The target is a DUF6985 domain-containing protein from Eubacteriales.

Target sequence: MSKEKFLIWGRAFELNVQYDCYEDEDILPAQKVAFAFFKGEADHILNSDQEIKKYCLENNGAEIGEVIDNIFKYVIPVSIFVKRDEKKHVVAVMCNYKFDIEHGIALLFVNEKLVQIGSQDIVS

Starting minibinder sequence: QDDDQDKDQQELYMMLWDLAQEMEQQGGQDDDGGGSELAQLIINLFMYYQQEIYQKWQERIRRRRQ

Structure prediction before any mutation:
């Protein structure tokens, strides 16, 4: 529905923001607050590509080699997913992953801190 | 059967991934002959494929919530 601009690992993206919402319910005010805090910290918490590079090398180092010069050869952010939570800010950056078309990658942030990188299914 | 199809899809996807990125890197600004139109078609097919995967993921999330 809405698109927002982000600077992620040094490249500009315009990404859809998706809110986790039940069919018969509206977006919680807490979800809008969570996104606003995430957006306000985004330049800080989405600057470094070291954790995502580490993830890729740990999972697919055989295909990649020992170093990654350009993370975008393997990982492309495609959307932001805001989970339904009233007590914590739970926001994920959803990415396509060259080596796993089916599951992709998600970077899961809780209260503006990266807590997990894994398949897109970690956000469920 | 499903395993063989998944591996074939993954291999095709990786080939399309590399090809699309090379075409974008060369900047489809080169001559507007057939090559530029073909490069754009390949990039569009890659983007369409990614969109389908994203929609399938959204469906899985919705099912878990119901």
């Amino acid at each position: 529905m809405s698109k927002e601009k982000f600077l992620i690992w040094g490249r500009a993206f315009e990404l859809n923001v998706q809110y986790d919402c039940y069919e018969d319910e509206d977006i919680l005010p807490a979800q809008k607050v969570a996104f606003a805090f995430f957006k306000g910290e985004a330049d800080h918490i989405l600057n470094s590509d070291q954790e995502i590079k580490k993830y890729c090398l740990e999972n697919n180092g055989a295909e990649i080699g020992e170093v990654i010069d350009n993370i975008f050869k393997y990982v492309i952010p495609v959307s932001i997913f805001v989970k339904r939570d009233e007590k914590k800010h739970v926001v994920a950056v959803m990415c396509n992953y060259k080596f796993d078309i089916e599951h992709g990658i998600a970077l899961l942030f809780v209260n503006e801190k990266l807590v997990q990188i894994g398949s897109q299914d970690i956000v469920s | 059967q499903d395993d063989d199809q998944d591996k074939d899809q993954q291999e095709l996807y990786m080939m399309l991934w590399d090809l699309a990125q090379e075409m974008e890197q060369q900047g489809g600004q080169d001559d507007d002959g057939g090559g530029s139109e073909l490069a754009q078609l390949i990039i569009n097919l890659f983007m369409y494929y990614q969109q389908e995967i994203y929609q399938k993921w959204q469906e899985r999330i919705r099912r878990r919530r119901q």

Every structure and every statement about binding here comes from computation, not measurement.

The first mutant carries Trp17→Asp in binder helix 1. In silico, its affinity declines relative to the starting design, which remains the template. Trp17 lies against target residues Lys73 to Ile76 and Asn96 to Lys98, and hydrogen-bonds to the Lys73 backbone. The mutant cannot be placed reliably, but a small, charged aspartate probably cannot replace so broad an aromatic surface.

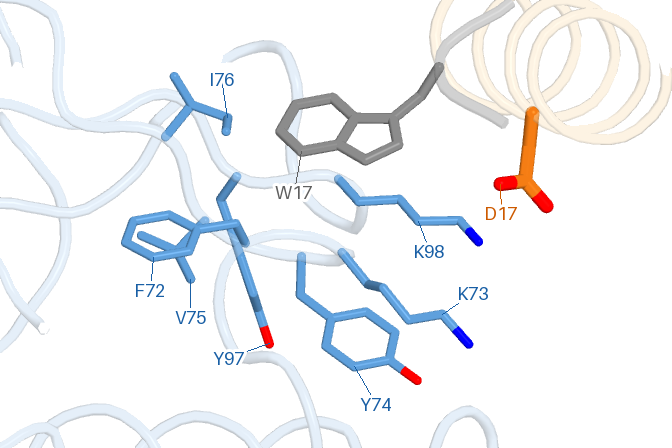
Trp17→Asp laid onto the earlier pose near target Lys73, Ile76 and Lys98, with the old side chain gray, the new one orange and target residues blue. In every panel, a dashed line is a polar contact in that particular model; the text follows the consensus of the predictions, so the two can differ.

Tyr49→Phe in helix 2 and Gln66→Tyr at the binder's C-terminus together make the predicted interaction neither stronger nor weaker. In the template, Tyr49 rests on target Ile101 and Gln66 only grazes target Glu23. The mutant's pose is too uncertain to interpret, and neither substitution is kept.

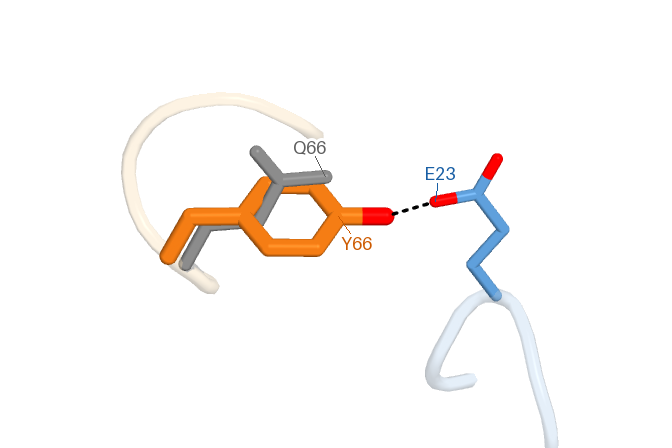
Gln66→Tyr beside target Glu23.

For this binder, Tyr13→Trp in helix 1 is predicted to help binding. Tyrosine contacts target Lys98 and Ile101. Tryptophan keeps both, reaches Asn96 and hydrogen-bonds to the backbone of Tyr97 and Lys98. Its larger ring system, with an NH donor, appears to suit this junction of strand and loop. The mutant becomes the template.

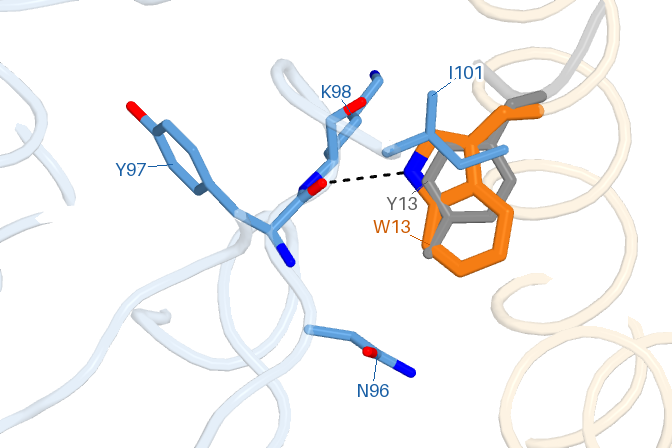
Tyr13→Trp with target Asn96, Tyr97, Lys98 and Ile101.

With Gln58→Pro in helix 2, computed affinity is on par with the template. A hydrogen bond to target Gln18 gives way to simple packing, and binder Tyr54 also loses hold of Gln18. New contacts from binder Arg62 to target Cys21 and Tyr22 may compensate. The proline is not retained.

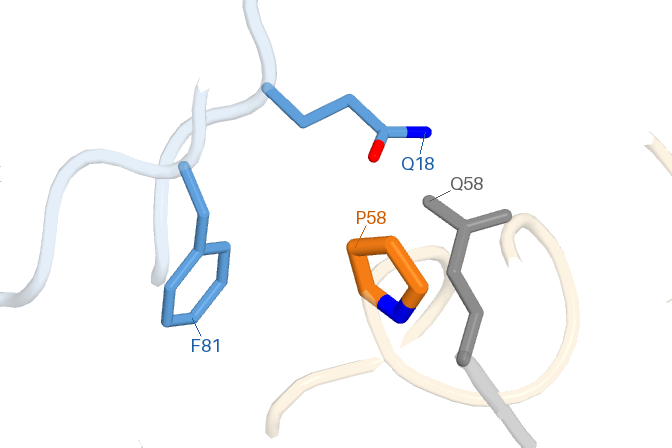
Gln58→Pro near target Gln18 and Phe81.

Relative to the template, Gln10→Met in helix 1 makes the modelled interaction weaker. Glutamine hydrogen-bonds to the target's loop backbone at Lys98, Phe99 and Ile101. No dependable pose emerges for the mutant, but methionine lacks the amide that likely anchors this loop, so Gln10 stays.

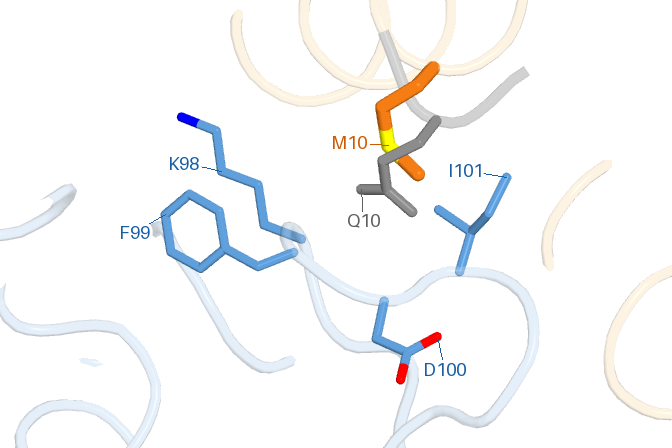
Gln10→Met with the target loop from Lys98 to Ile101.

Gln25→Glu in helix 1 and Gln58→Leu in helix 2 are together predicted to help binding greatly. Binder position 25 has no lasting target contact before or after. Leu58 packs against target Gln18 in place of a hydrogen bond. Elsewhere, binder Trp17 gains a hydrogen bond to the target's Phe72 backbone and binder Gln50 gains them to Asn96, although some other contacts lapse.

Leucine favors helices and may seat this one better, yet proline also packed against Gln18 without benefit. Neither substitution is tested alone, so the credit is shared, and both enter the template.

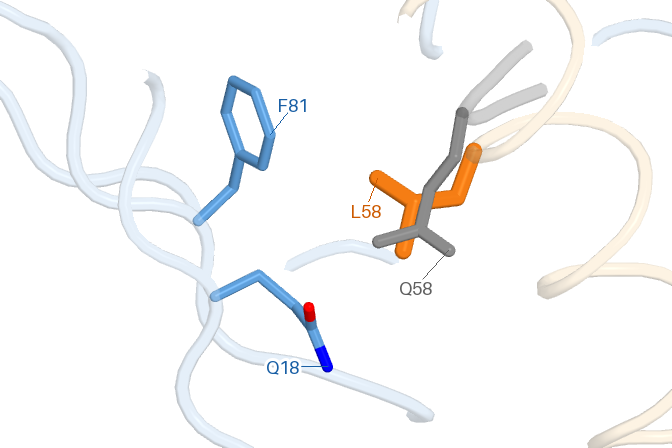
Gln58→Leu near target Gln18 and Phe81.

The next mutant combines Gln5→Leu in helix 1 with Tyr54→Phe in helix 2, and its computed affinity falls far below the template's. Leu5 finds a new contact with target Glu102. The ring at binder position 54 leaves target Val78 and Ser79 for Phe81 and Val123. The whole binder shifts, and its Trp13 loses contact with target Asn96 and Tyr97. This mutant alone cannot show which substitution is responsible, and both are dropped.

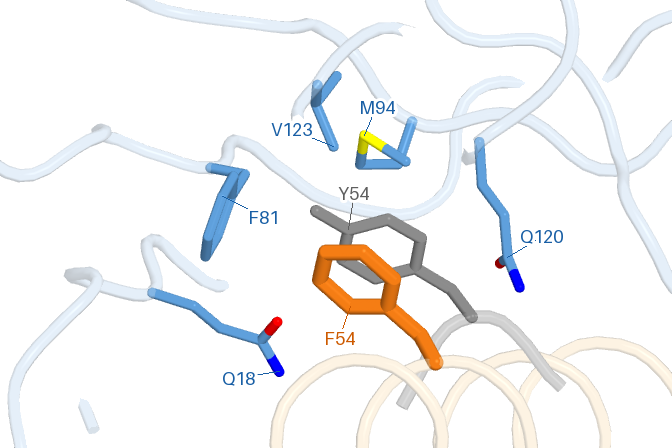
Tyr54→Phe near target Phe81, Met94 and Val123, with the old binder laid onto the new pose.

Trp13→Phe makes the predicted interaction much weaker than the template's. Phenylalanine still touches target Lys98 and Ile101, but loses Asn96 and the backbone hydrogen bonds. Like the original tyrosine, it seems too small to do tryptophan's work, so Trp13 stays.

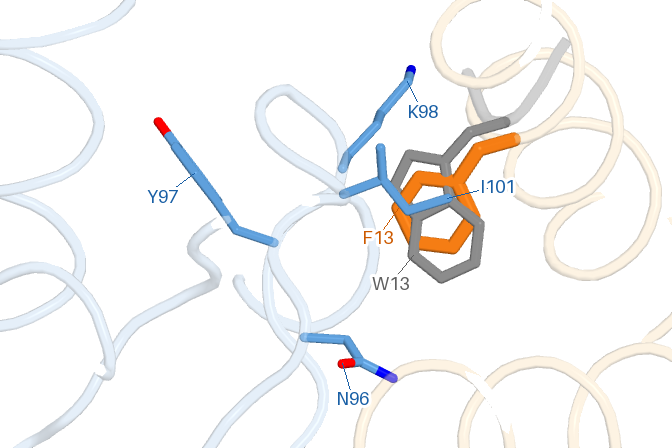
Trp13→Phe with target Asn96, Tyr97, Lys98 and Ile101.

Asp4→Pro in helix 1, paired with Trp57→Phe in helix 2, is expected to hinder binding severely. Neither residue at binder position 4 engages the target. Trp57 lies on target Met94, Gln120 and Val123 and hydrogen-bonds to Asp121. Phenylalanine keeps the packing and adds Phe81, but cannot make that bond. Suspicion falls on position 57, and the template is unchanged.

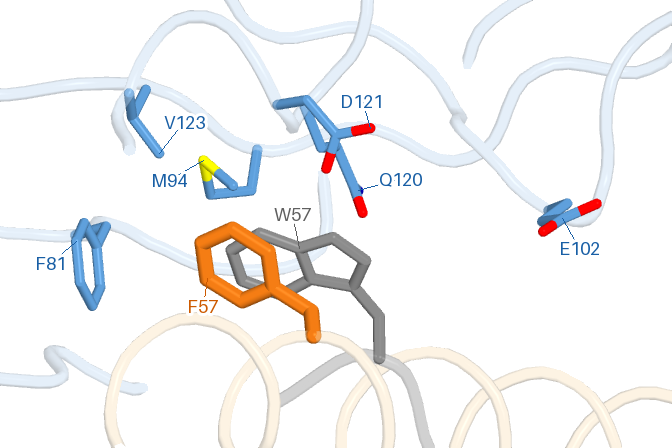
Trp57→Phe near target Phe81, Met94, Gln120 and Asp121.

With Trp57→Phe alone, affinity again declines steeply in silico, so this substitution suffices for a large loss. The ring loses target Gln120 and Asp121, while binder Trp17 and Gln50 lose their hydrogen bonds to target Phe72 and Asn96. The tryptophan, which is retained, may help position the whole binder.

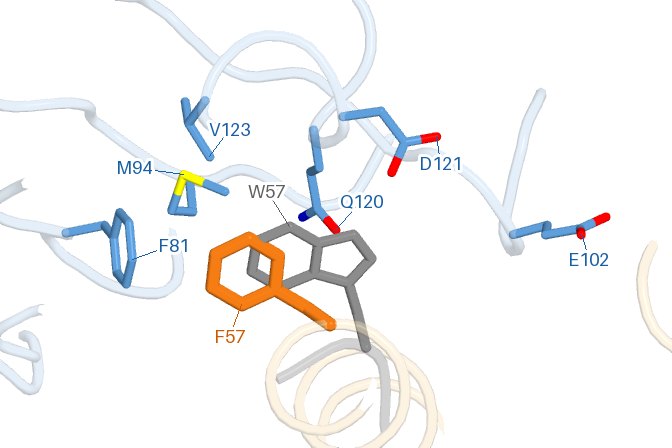
Trp57→Phe with target Met94, Asp121 and Val123.

Relative to the template, Ile61→Leu in helix 2 makes the modelled interaction stronger. Isoleucine only brushes target Asp121 and Ser124, whereas leucine settles against Phe81 and Ser124. The two are isomers, but leucine branches farther from the backbone, which plausibly brings its methyl groups within reach of the aromatic ring. Leu61 joins the template.

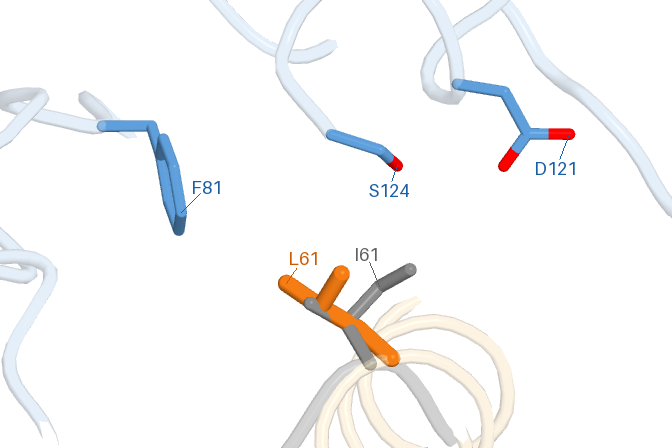
Ile61→Leu with target Phe81, Asp121 and Ser124.

For this binder, Gln21→Glu in helix 1 with Tyr54→Phe is predicted to hinder binding greatly. Glu21 forms a salt bridge with target Lys73 but gives up glutamine's hydrogen bond to the Phe72 backbone. Phe54 loses tyrosine's hydrogen bond to target Gln18 and its packing on Val78, Met94 and Gln120. Binder Trp17 also loses its backbone hydrogen bonds to the target. The salt bridge does not rescue the pair, and neither is kept.

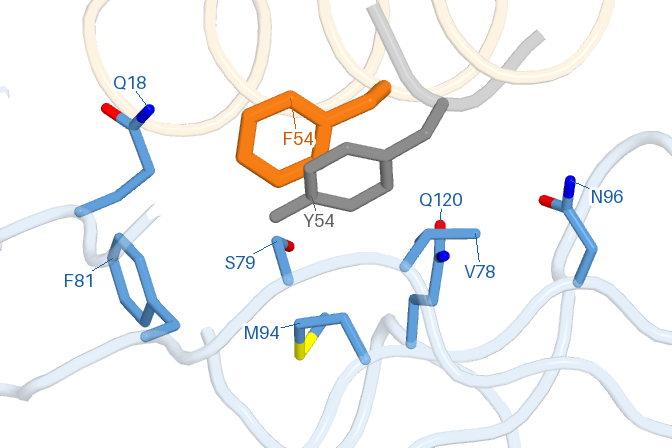
Tyr54→Phe with target Gln18, Val78, Ser79 and Met94.

When Trp57→Phe is made on the Leu61 template, computed affinity drops sharply and the mutant is set aside. The ring covers target Phe81, Met94, Gln120 and Val123, but the hydrogen bond to Asp121 is gone. Improved packing one helical turn away evidently does not make tryptophan dispensable.

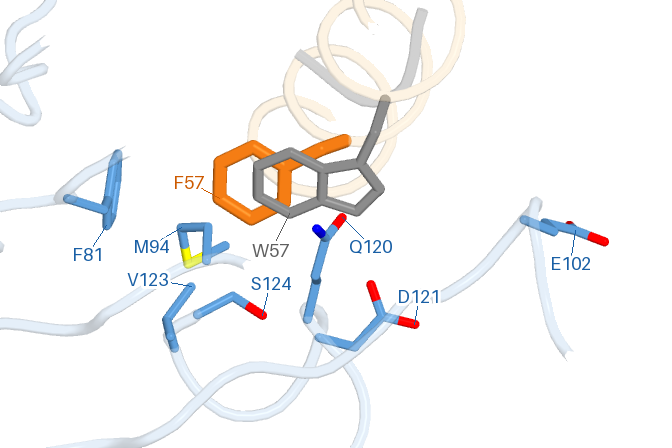
Trp57→Phe near target Phe81, Asp121, Val123 and Ser124.

Tyr54→Phe by itself makes the predicted interaction far weaker, so tyrosine stays. Removing just the hydroxyl costs the hydrogen bond to target Gln18 and the contacts with Val78 and Gln120, and binder Phe46 and Gln50 come away from target Ile76. The Gln18 bond may not be the whole explanation, since the Gln58→Pro mutant lost it without penalty. The hydroxyl may also help orient the ring on the partly polar sheet.

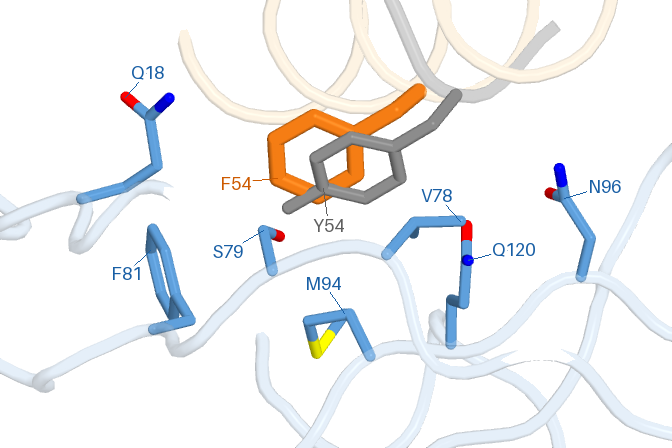
Tyr54→Phe with target Gln18, Val78, Met94 and Gln120.

Combining Tyr54→Phe and Trp57→Phe is expected to hinder binding severely. Both rings still touch target Met94, but the hydrogen bonds to Gln18 and Asp121 disappear. Neither substitution compensates for the other, and the template stands.

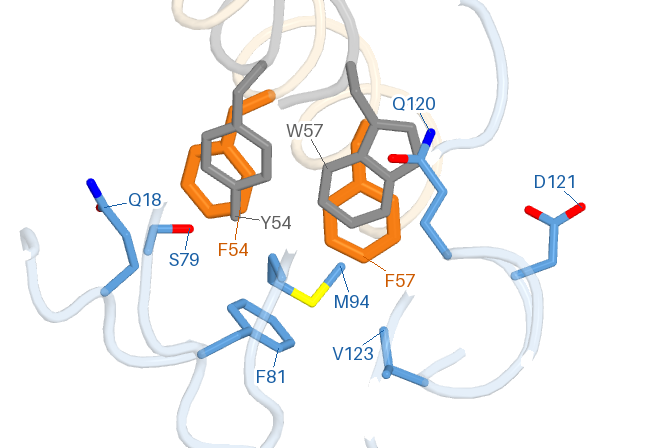
Tyr54→Phe and Trp57→Phe with target Gln18, Met94 and Asp121.

In silico, the Asp4→Pro mutant's affinity matches the template's. The position makes no steady target contact either way and lies near the start of helix 1, where proline is often tolerated. This supports blaming Trp57→Phe for the earlier pair's decline, but the proline is not carried forward.

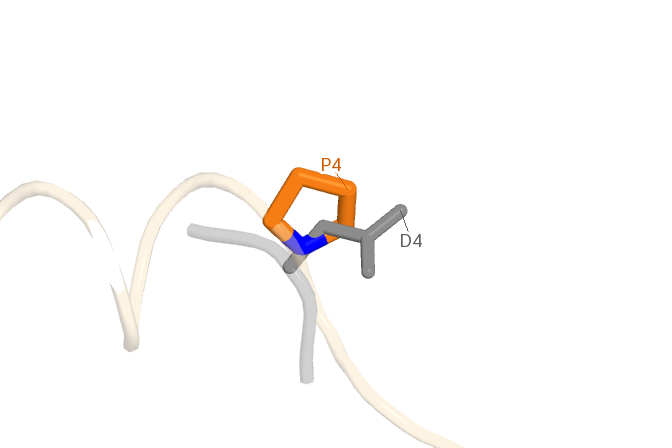
Asp4→Pro, with no target residue close enough to draw.

Relative to the template, Gln10→Lys with Trp57→Phe makes the modelled interaction much weaker, and both are discarded. The template's Gln10 hydrogen-bonds to the backbone of target Lys98 and Ile101, but the mutant's contacts cannot be determined with confidence. Because Trp57→Phe is costly alone, lysine's own effect remains unknown.

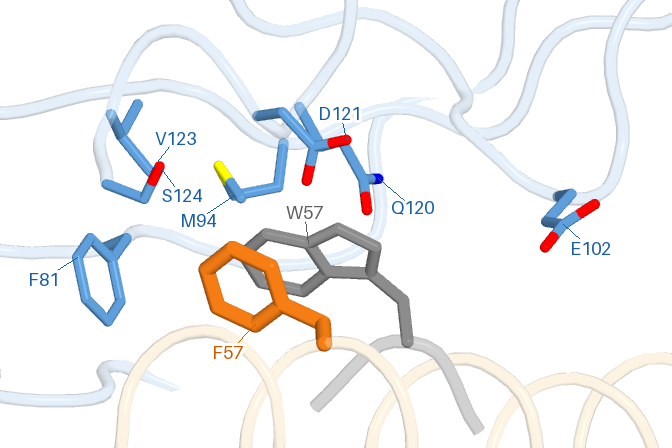
Trp57→Phe near target Met94, Gln120 and Asp121.

Trp13→Phe together with Trp57→Phe is predicted to hinder binding greatly. Phe13 retains only target Ile101, while Phe57 touches target Asp121 without hydrogen-bonding to it. As with the single substitutions, an aromatic ring alone appears insufficient at either site, and both tryptophans stay.

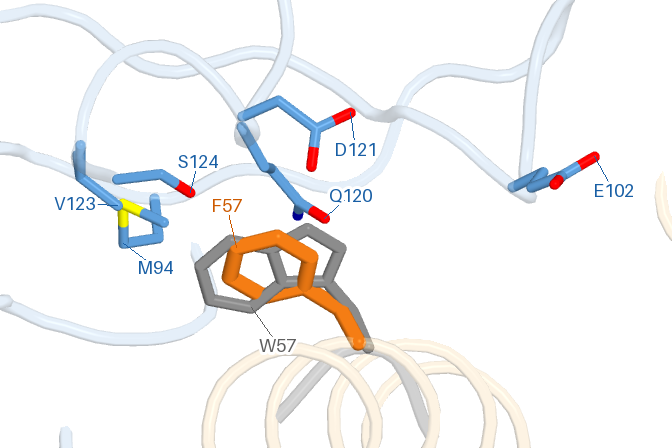
Trp57→Phe with target Met94, Gln120, Asp121 and Val123.

The best design therefore carries Tyr13→Trp, Gln25→Glu, Gln58→Leu and Ile61→Leu. Its interface is modelled with confidence, and its predicted binding is far stronger than that of the starting design.

Final sequence: QDDDQDKDQQELWMMLWDLAQEMEEQGGQDDDGGGSELAQLIINLFMYYQQEIYQKWLERLRRRRQ

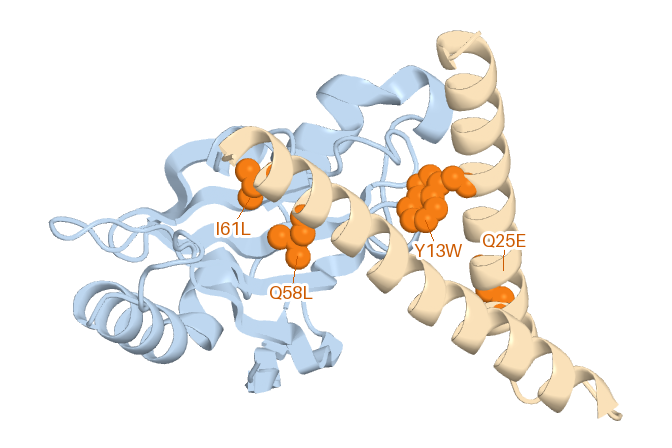
The final complex, with the target pale blue, the binder pale orange and the side chains that differ from the start as orange spheres.

Against this target, the predictions favor large side chains that both pack and hydrogen-bond. On binder helix 1, they favor glutamine at 10 and tryptophan at 13 and 17, which engage the target's backbone around Phe72 and Lys73 and from Tyr97 to Ile101. On helix 2, they favor tyrosine at 54, between target Gln18 and Met94, tryptophan at 57, reaching from Met94 to Asp121, and leucine at 61, against Phe81. Leu58 and Glu25 are supported only as a pair. Salt bridges from binder Asp18, Arg64 and Arg65 to target Lys98, Asp121 and Asp20 complete the model, though their importance is untested.

The predictions disfavor aspartate at binder position 17, methionine at 10 and phenylalanine at 13, 54 or 57, where even a seemingly conservative substitution removes a polar group that this target appears to use.